Reshaping a nanobody against a DUF86 protein

The target is a DUF86 domain-containing protein from Rhizobiaceae, and the binder is a nanobody.

Target sequence: MNDTSLVEHLLLMQEMAHDAEEFCADFDDAQFLADRKTQQACILNLLIMGECSARILKEQPAFADVFPHIPYRDMKGMRNHIAHGFSTLNLETIWATLDQFLPNVISILPAAIEAAIRYENDL

Starting design: QVQLVESGGGLVQAGDSLRLSCAASGRDSSVFSLGWFRQAPGKERERVASINLLTDKTDYADSVKGRFTISRDNAKRTLYLQMNTLKPEDTAVYYCAAVSLINGYYWGQGTQVTVSS

A model of the two together, with the target as the first chain:
């Protein structure tokens, strides 16, 4: 029913990643572990990013094979972990994701979006 | 799950080189970073070097840049830390680590490096 395109999923992932990076800009781990508002905001954005990955796997599995640099299945796993275990989330793991995983996804997303535009044009 | 076992630590003199190894067993596809940390007595554990598995970018603490090199051998499932021009300030327990999206950190048991002047 909803015909959200492949490119739109990646653009939303990019927006959520940039926002999460901005929310915890200049934080260290101790500051993040003490700031519940920032924790909840960043966790929501990670959840949405994982949902974008899950939608790409479901709706456009061939593209996931064309551009495998994004770990779609593992990001879907991250979404599932957050959604089903939010009362017991390990905040140190969330911080490691924001600090170490997020910047690298941000760096590869422009290439993913460009590849997705070409992929959709070839259909 | 992932198990990590460090080796290669020991007592060396300032200016010497030492190579640490970390053998990995088990599986976790959500691991996105491998690295080395160290902890000196009475100090907080600090990151020394890391490799991001999405981009293959490496990152180093300022105190070790130009002296230490992180590398890996995927066929052997082994992570390395080449430590050159060692200083007494490098004395610490060195830990291998893997970071995953789902299960957080995996840690090795640590290997002692002691650099005497």
């Amino acid at each position: 029913m909803n015909d959200t395109s492949l490119v739109e999923h990646l653009l939303l992932m990019q927006e959520m990643a940039h926002d999460a990076e901005e929310f915890c800009a200049d934080f260290d781990d101790a500051q993040f572990l003490a700031d519940r508002k920032t924790q909840q905001a960043c966790i929501l954005n990670l959840l949405i990013m994982g949902e974008c990955s899950a939608r790409i796997l479901k709706e456009q599995p061939a593209f996931a094979d064309v551009f495998p640099h994004i770990p779609y299945r593992d990001m879907k796993g991250m979404r599932n972990h957050i959604a089903h275990g939010f009362s017991t989330l390990n905040l140190e793991t969330i911080w490691a994701t924001l600090d170490q995983f997020l910047p690298n996804v941000i760096s590869i997303l422009p290439a993913a979006i460009e590849a997705a535009i070409r992929y959709e044009n070839d259909l | 799950q992932v198990q990590l076992v460090e080796s290669g630590g020991g007592l060396v003199q300032a200016g010497d080189s030492l190579r640490l190894s970390c053998a990995a067993s088990g599986r976790d596809s959500s691991v996105f970073s491998l690295g080395w940390f160290r902890q000196a007595p009475g100090k907080e554990r600090e990151r020394v070097a890391s490799i991001n598995l999405l981009t293959d970018k490496t990152d180093y603490a300022d105190s070790v840049k130009g002296r230490f090199t992180i590398s890996r051998d995927n066929a052997k499932r082994t992570l390395y830390l080449q430590m050159n021009t060692l200083k007494p300030e490098d004395t610490a327990v060195y830990y291998c680590a893997a970071v995953s999206l789902i299960n957080g950190y995996y840690w090795g048991q640590g290997t002692q490096v002691t650099v005497s002047s």

Every structure and outcome here comes from computer prediction, with nothing measured in an assay. Residues are numbered sequentially along each chain, not by an antibody scheme.

The starting design sets all three binding loops against a helical surface. In CDR1, Ser29 and Ser30 meet target Asp74, Phe32 rests on Gln100 and Phe101, and Ser33 hydrogen-bonds to Gln100. CDR2 reaches target Pro71, Gln100, Phe101 and Asn104. In CDR3, Leu101 nestles among target Asp74, Met78, Thr97 and Phe101, with binder Ile102 and Tyr105 making contact nearby. Each candidate is built on the best design so far, called the baseline.

1. Binder Gly104, which grazes target Thr93, becomes Leu. Compared with the baseline, this produces looser predicted binding. The leucine only brushes target His81, Asn90 and Thr93, while CDR2 loses packing against Pro71 and Asn104, so the added bulk may shift the binder for little return.

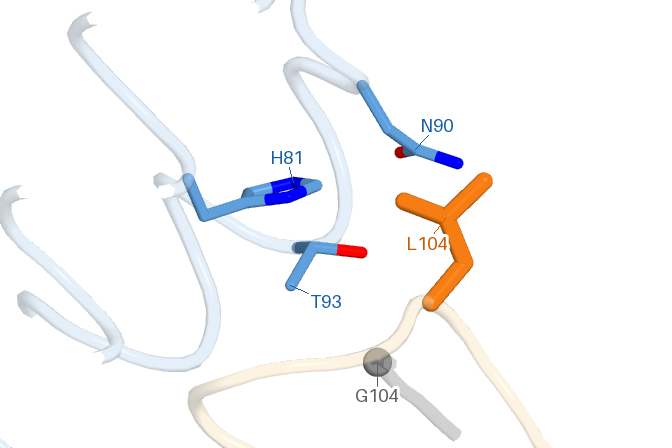
Gly104 to Leu, with the old residue in gray, the new in orange, and target His81, Asn90 and Thr93 in blue. These views use one predicted model apiece and draw its polar contacts as dashes; the text goes by what most predictions agree on, which may be fewer bonds.

2. This candidate combines Phe32 to Met, Thr55 to His and Leu101 to Met. Binder Phe32 and Leu101 both touch target Phe101, and Thr55 hydrogen-bonds to Asn104. With these changes, the complex is expected to form far less readily. No reliable binding position emerges. Flexible methionines may fit the hydrophobic patch poorly, but no change is tested alone here.

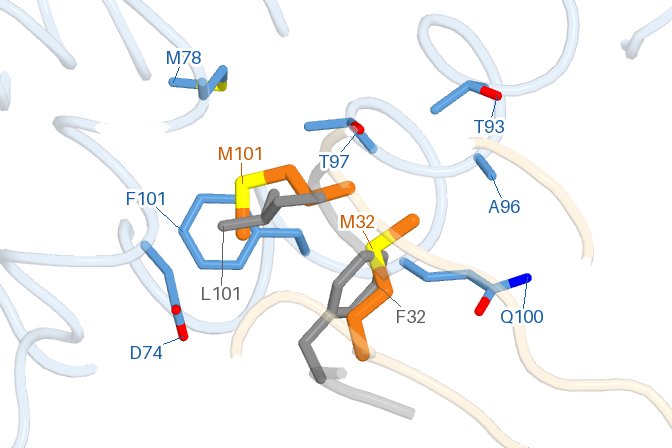
Leu101 to Met and Phe32 to Met, near target Met78, Thr97, Gln100 and Phe101.

3. Phe32 to Leu, Ser33 to Tyr and Tyr105 to Lys replace binder residues that all contact target Gln100. As a result, predicted affinity falls sharply. The binder cannot be placed with confidence, perhaps because so much changes around that glutamine at once.

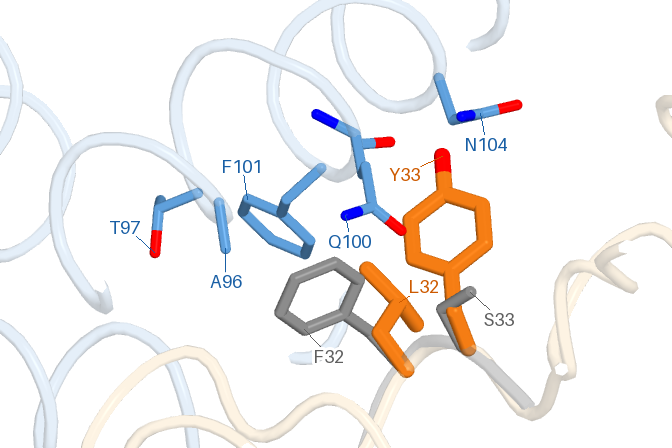
Phe32 to Leu and Ser33 to Tyr, overlaid on the baseline pose near target Ala96, Thr97, Gln100 and Phe101.

4. Thr55 to His alone replaces the threonine that touches and hydrogen-bonds to target Asn104. The prediction: a better binder, and the new baseline. His55 makes no lasting contact, but binder Phe32 gains target Ala96 and Thr97, and the Ile102 backbone bonds to target His81. Some contacts go, including the bond from Tyr105 to target Gln100. The benefit may come from the whole interface resettling.

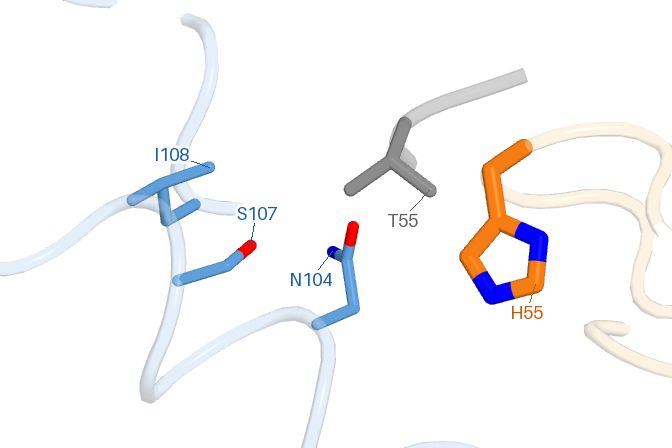
Thr55 to His, beside target Asn104, Ser107 and Ile108.

5. Asn52 to Pro replaces a binder residue that hydrogen-bonds to the backbone of target Gln100. Set against the baseline, its modelled binding is far inferior. Proline only skims Gln100, and CDR3 loses its contacts with target His81 and Thr93. In this loop, proline seems to give up a bond without supplying packing in exchange.

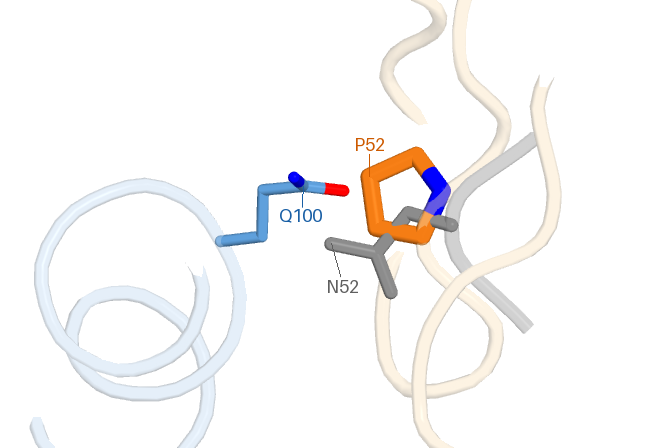
Asn52 to Pro, next to target Gln100.

6. Tyr105 to Lys removes a binder ring that now lies against target Glu92 and Thr93. This variant is one to drop, with much weaker binding predicted. No dependable pose is found. Lysine might have paired with the glutamate, but a broad aromatic surface appears to matter more.

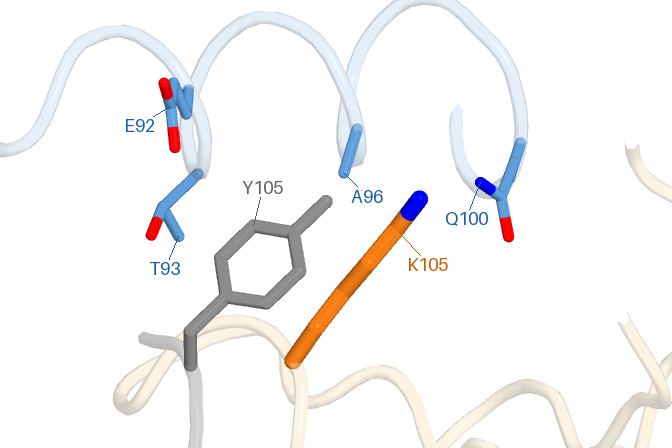
Tyr105 to Lys, with target Glu92, Thr93, Ala96 and Gln100.

7. Ser30 to Asn, Ser50 to Gly and Ser100 to Thr come together. The first serine rests on target Asp74, while the others lightly touch Gln100 and Thr93, respectively. Relative to the baseline, the trio produces much looser computed binding. The pose is uncertain, so contacts cannot identify the cause.

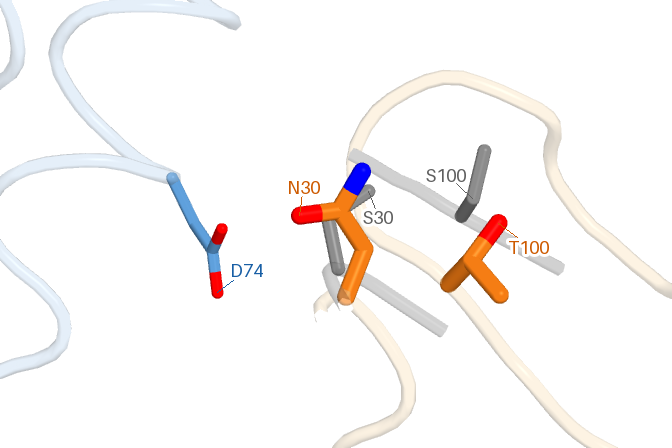
Ser30 to Asn and Ser100 to Thr, shown with target Asp74.

8. Next come Ser33 to Thr, Leu101 to Pro and Tyr105 to Val, at binder positions touching target Gln100, the Met78 patch and Glu92, respectively. If the binder takes all three, the complex is predicted to form far less readily. No convincing arrangement appears. Proline could distort CDR3 and valine has less reach than tyrosine, though their effects cannot be separated.

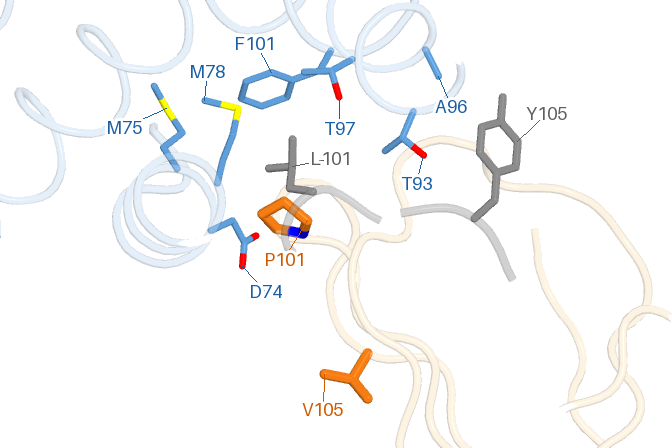
Leu101 to Pro and Tyr105 to Val, near target Asp74, Met78, Thr93, Thr97 and Phe101.

9. The changes are Ser30 to Lys, Ile102 to Val and Tyr105 to Asn. Between them, the old residues contact target Asp74, Gly77, His81, Glu92 and Thr93. As a result of the swaps, computed affinity decreases steeply. The binder has no clear placement, and trimming two CDR3 side chains may cost it too much packing.

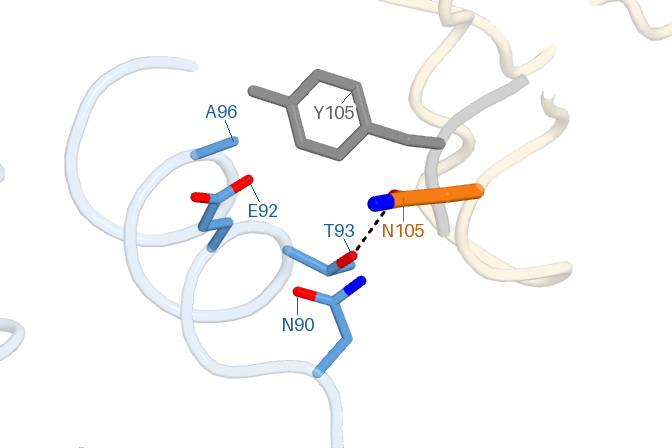
Tyr105 to Asn, with target Asn90, Glu92, Thr93 and Ala96.

10. Ser33 to Asp puts a charge where the binder hydrogen-bonds to target Gln100. The prediction: a far worse binder. No trustworthy pose remains. Aspartate is larger, normally cannot donate a hydrogen bond and is costly to bury, any of which could explain the loss.

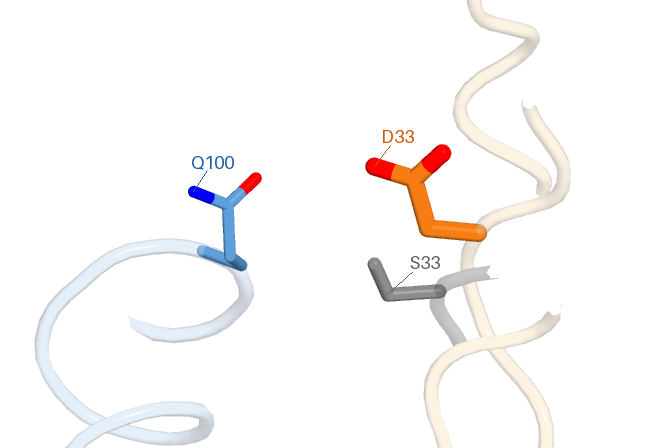
Ser33 to Asp, beside target Gln100.

11. Leu54 to Gly deletes a binder side chain lying against target Phe101 and Asn104. Set against the baseline, its predicted binding is superior, and it is carried forward. Gly54 hardly touches the target, but binder Asn52 and His55 both gain hydrogen bonds to Asn104, while the bond to target His81 goes. Glycine probably gives its neighbors room or flexibility to approach.

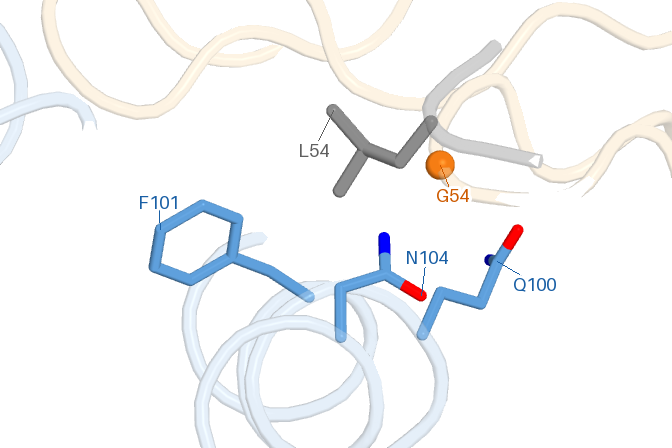
Leu54 to Gly, with target Gln100, Phe101 and Asn104.

12. His55 to Thr restores the original binder residue where histidine now bonds to target Asn104. The variant shows no clear gain or loss in modelled binding, so the baseline stays. Threonine merely grazes Asn104, suggesting that the histidine's bond contributes little.

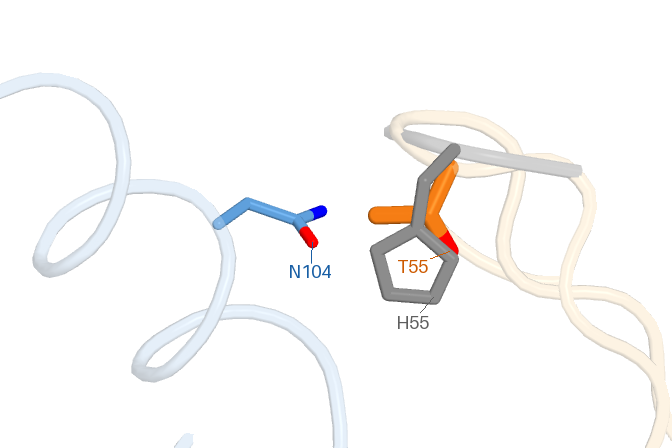
His55 to Thr, next to target Asn104.

13. Ser30 to Leu enlarges a binder residue resting on target Asp74. Compared with the baseline, it produces far looser predicted binding. The complex has no well-defined pose. A bulky, greasy side chain is probably a poor neighbor for the charged aspartate.

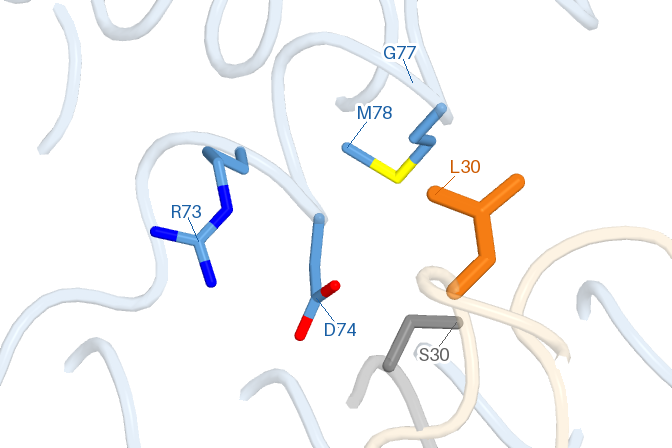
Ser30 to Leu, near target Arg73, Asp74, Gly77 and Met78.

14. Ile102 to Phe alters the binder's contact with target Gly77. With this change, the complex is expected to form much less readily. No reliable pose results. Glycine leaves a shallow spot on the helix, which may accommodate isoleucine better than a large, rigid ring.

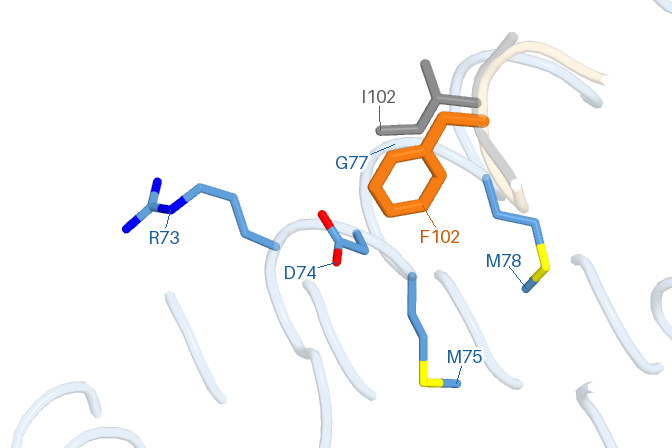
Ile102 to Phe, overlaid on the baseline pose near target Asp74, Gly77 and Met78.

15. Asn52 to Pro, His55 to Thr and Asp56 to Gly remodel CDR2. Asn52 bonds to target Gln100 and Asn104, His55 bonds to Asn104, and Asp56 has no stable contact. As a result of these changes, predicted affinity increases, giving a new baseline. Pro52 sits against target Gln100 and Thr55 against Pro103 and Asn104, while Gly56 makes no steady contact. Binder Ser33 and Val99 also gain packing, against Gln100 and Ala96. Proline fared badly in candidate 5, so the glycines at 54 and 56 may help the loop accommodate it, though no single change can take the credit.

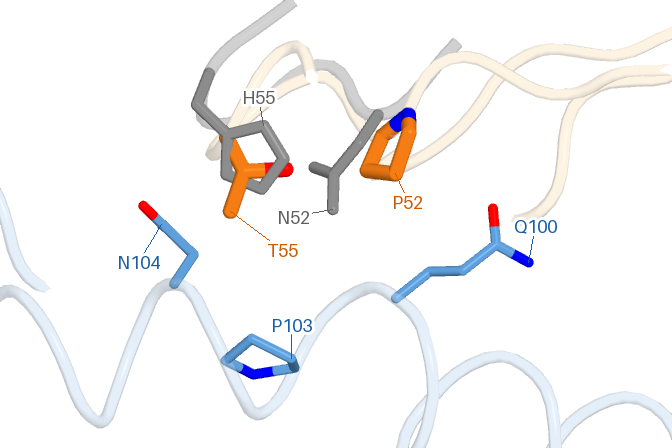
Asn52 to Pro and His55 to Thr, with target Gln100, Pro103 and Asn104.

16. Pro52 to Thr replaces the binder ring resting on target Gln100. The computed verdict: a worse binder. Threonine only brushes Gln100 and Asn104, and binder Ser33 and Val99 lose their new packing. In this version of the loop, proline seems to support a closer fit.

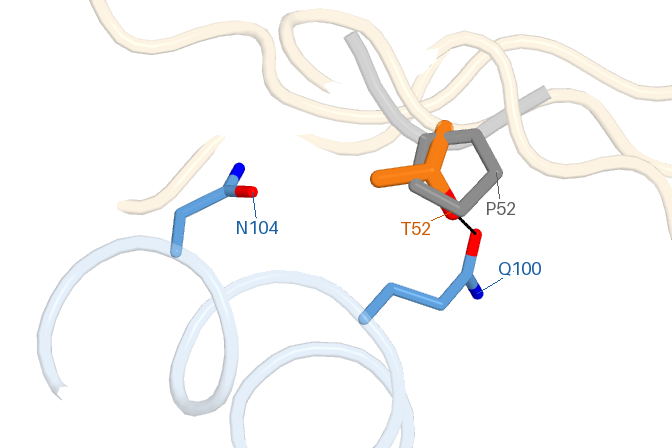
Pro52 to Thr, beside target Gln100 and Asn104.

17. Gly54 to Ser adds a small side chain where the binder just skims target Asn104. Set against the baseline, its predicted binding is inferior. Serine makes fuller contact with Asn104, so contacts do not explain the decline. The loop may need glycine's backbone freedom.

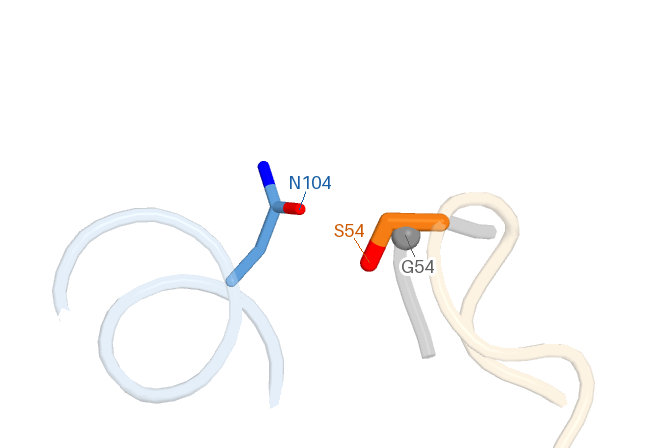
Gly54 to Ser, next to target Asn104.

18. Val99 to Trp enlarges the binder residue touching target Ala96. This variant is dropped, as it is predicted to bind far worse. It cannot be positioned with confidence, probably because tryptophan needs more room than the site offers.

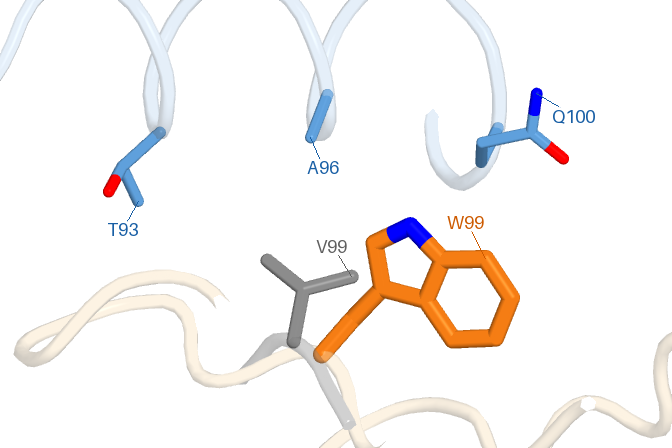
Val99 to Trp, with target Thr93, Ala96 and Gln100.

The best design is candidate 15, predicted to bind far better than the start. It carries Asn52 to Pro, Leu54 to Gly and Asp56 to Gly, with position 55 back at threonine.

Final design: QVQLVESGGGLVQAGDSLRLSCAASGRDSSVFSLGWFRQAPGKERERVASIPLGTGKTDYADSVKGRFTISRDNAKRTLYLQMNTLKPEDTAVYYCAAVSLINGYYWGQGTQVTVSS

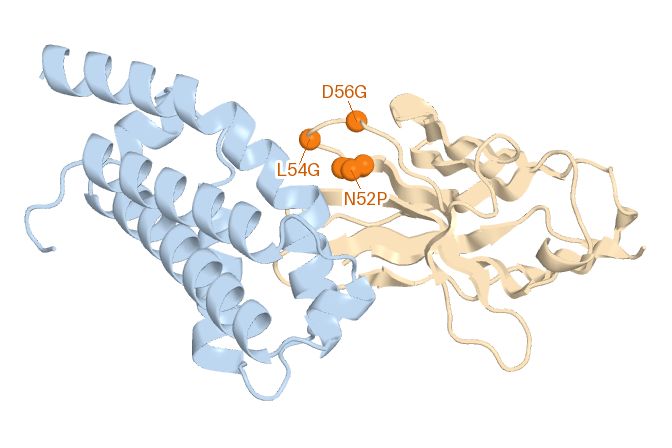
The final complex, with the target in pale blue, the binder in pale orange, and side chains that differ from the start as orange spheres.

For this target, the predictions favor a hydrophobic center with small polar residues beside it. Binder Phe32 and Leu101 together cover target Met78, Ala96, Thr97 and Phe101, although both were only changed in combinations. Binder Ser29 and Ser30 meet target Asp74, and Ser33 bonds to Gln100. In CDR3, the favored fit has valine at 99 against target Ala96, isoleucine at 102 against Gly77, and tyrosine at 105 against Glu92.

The predicted gains all come from changes in CDR2, where the best arrangement has glycine at 54, with proline at 52 accompanied by Thr55 and Gly56. The predictions argue against that proline in the Leu54 loop, and against leucine at binder positions 30 or 104, aspartate at 33, large aromatics at 99 or 102, and lysine at 105. Overall, they favor keeping CDR1 and CDR3 intact while trimming CDR2 so that it can settle against target Gln100, Pro103 and Asn104.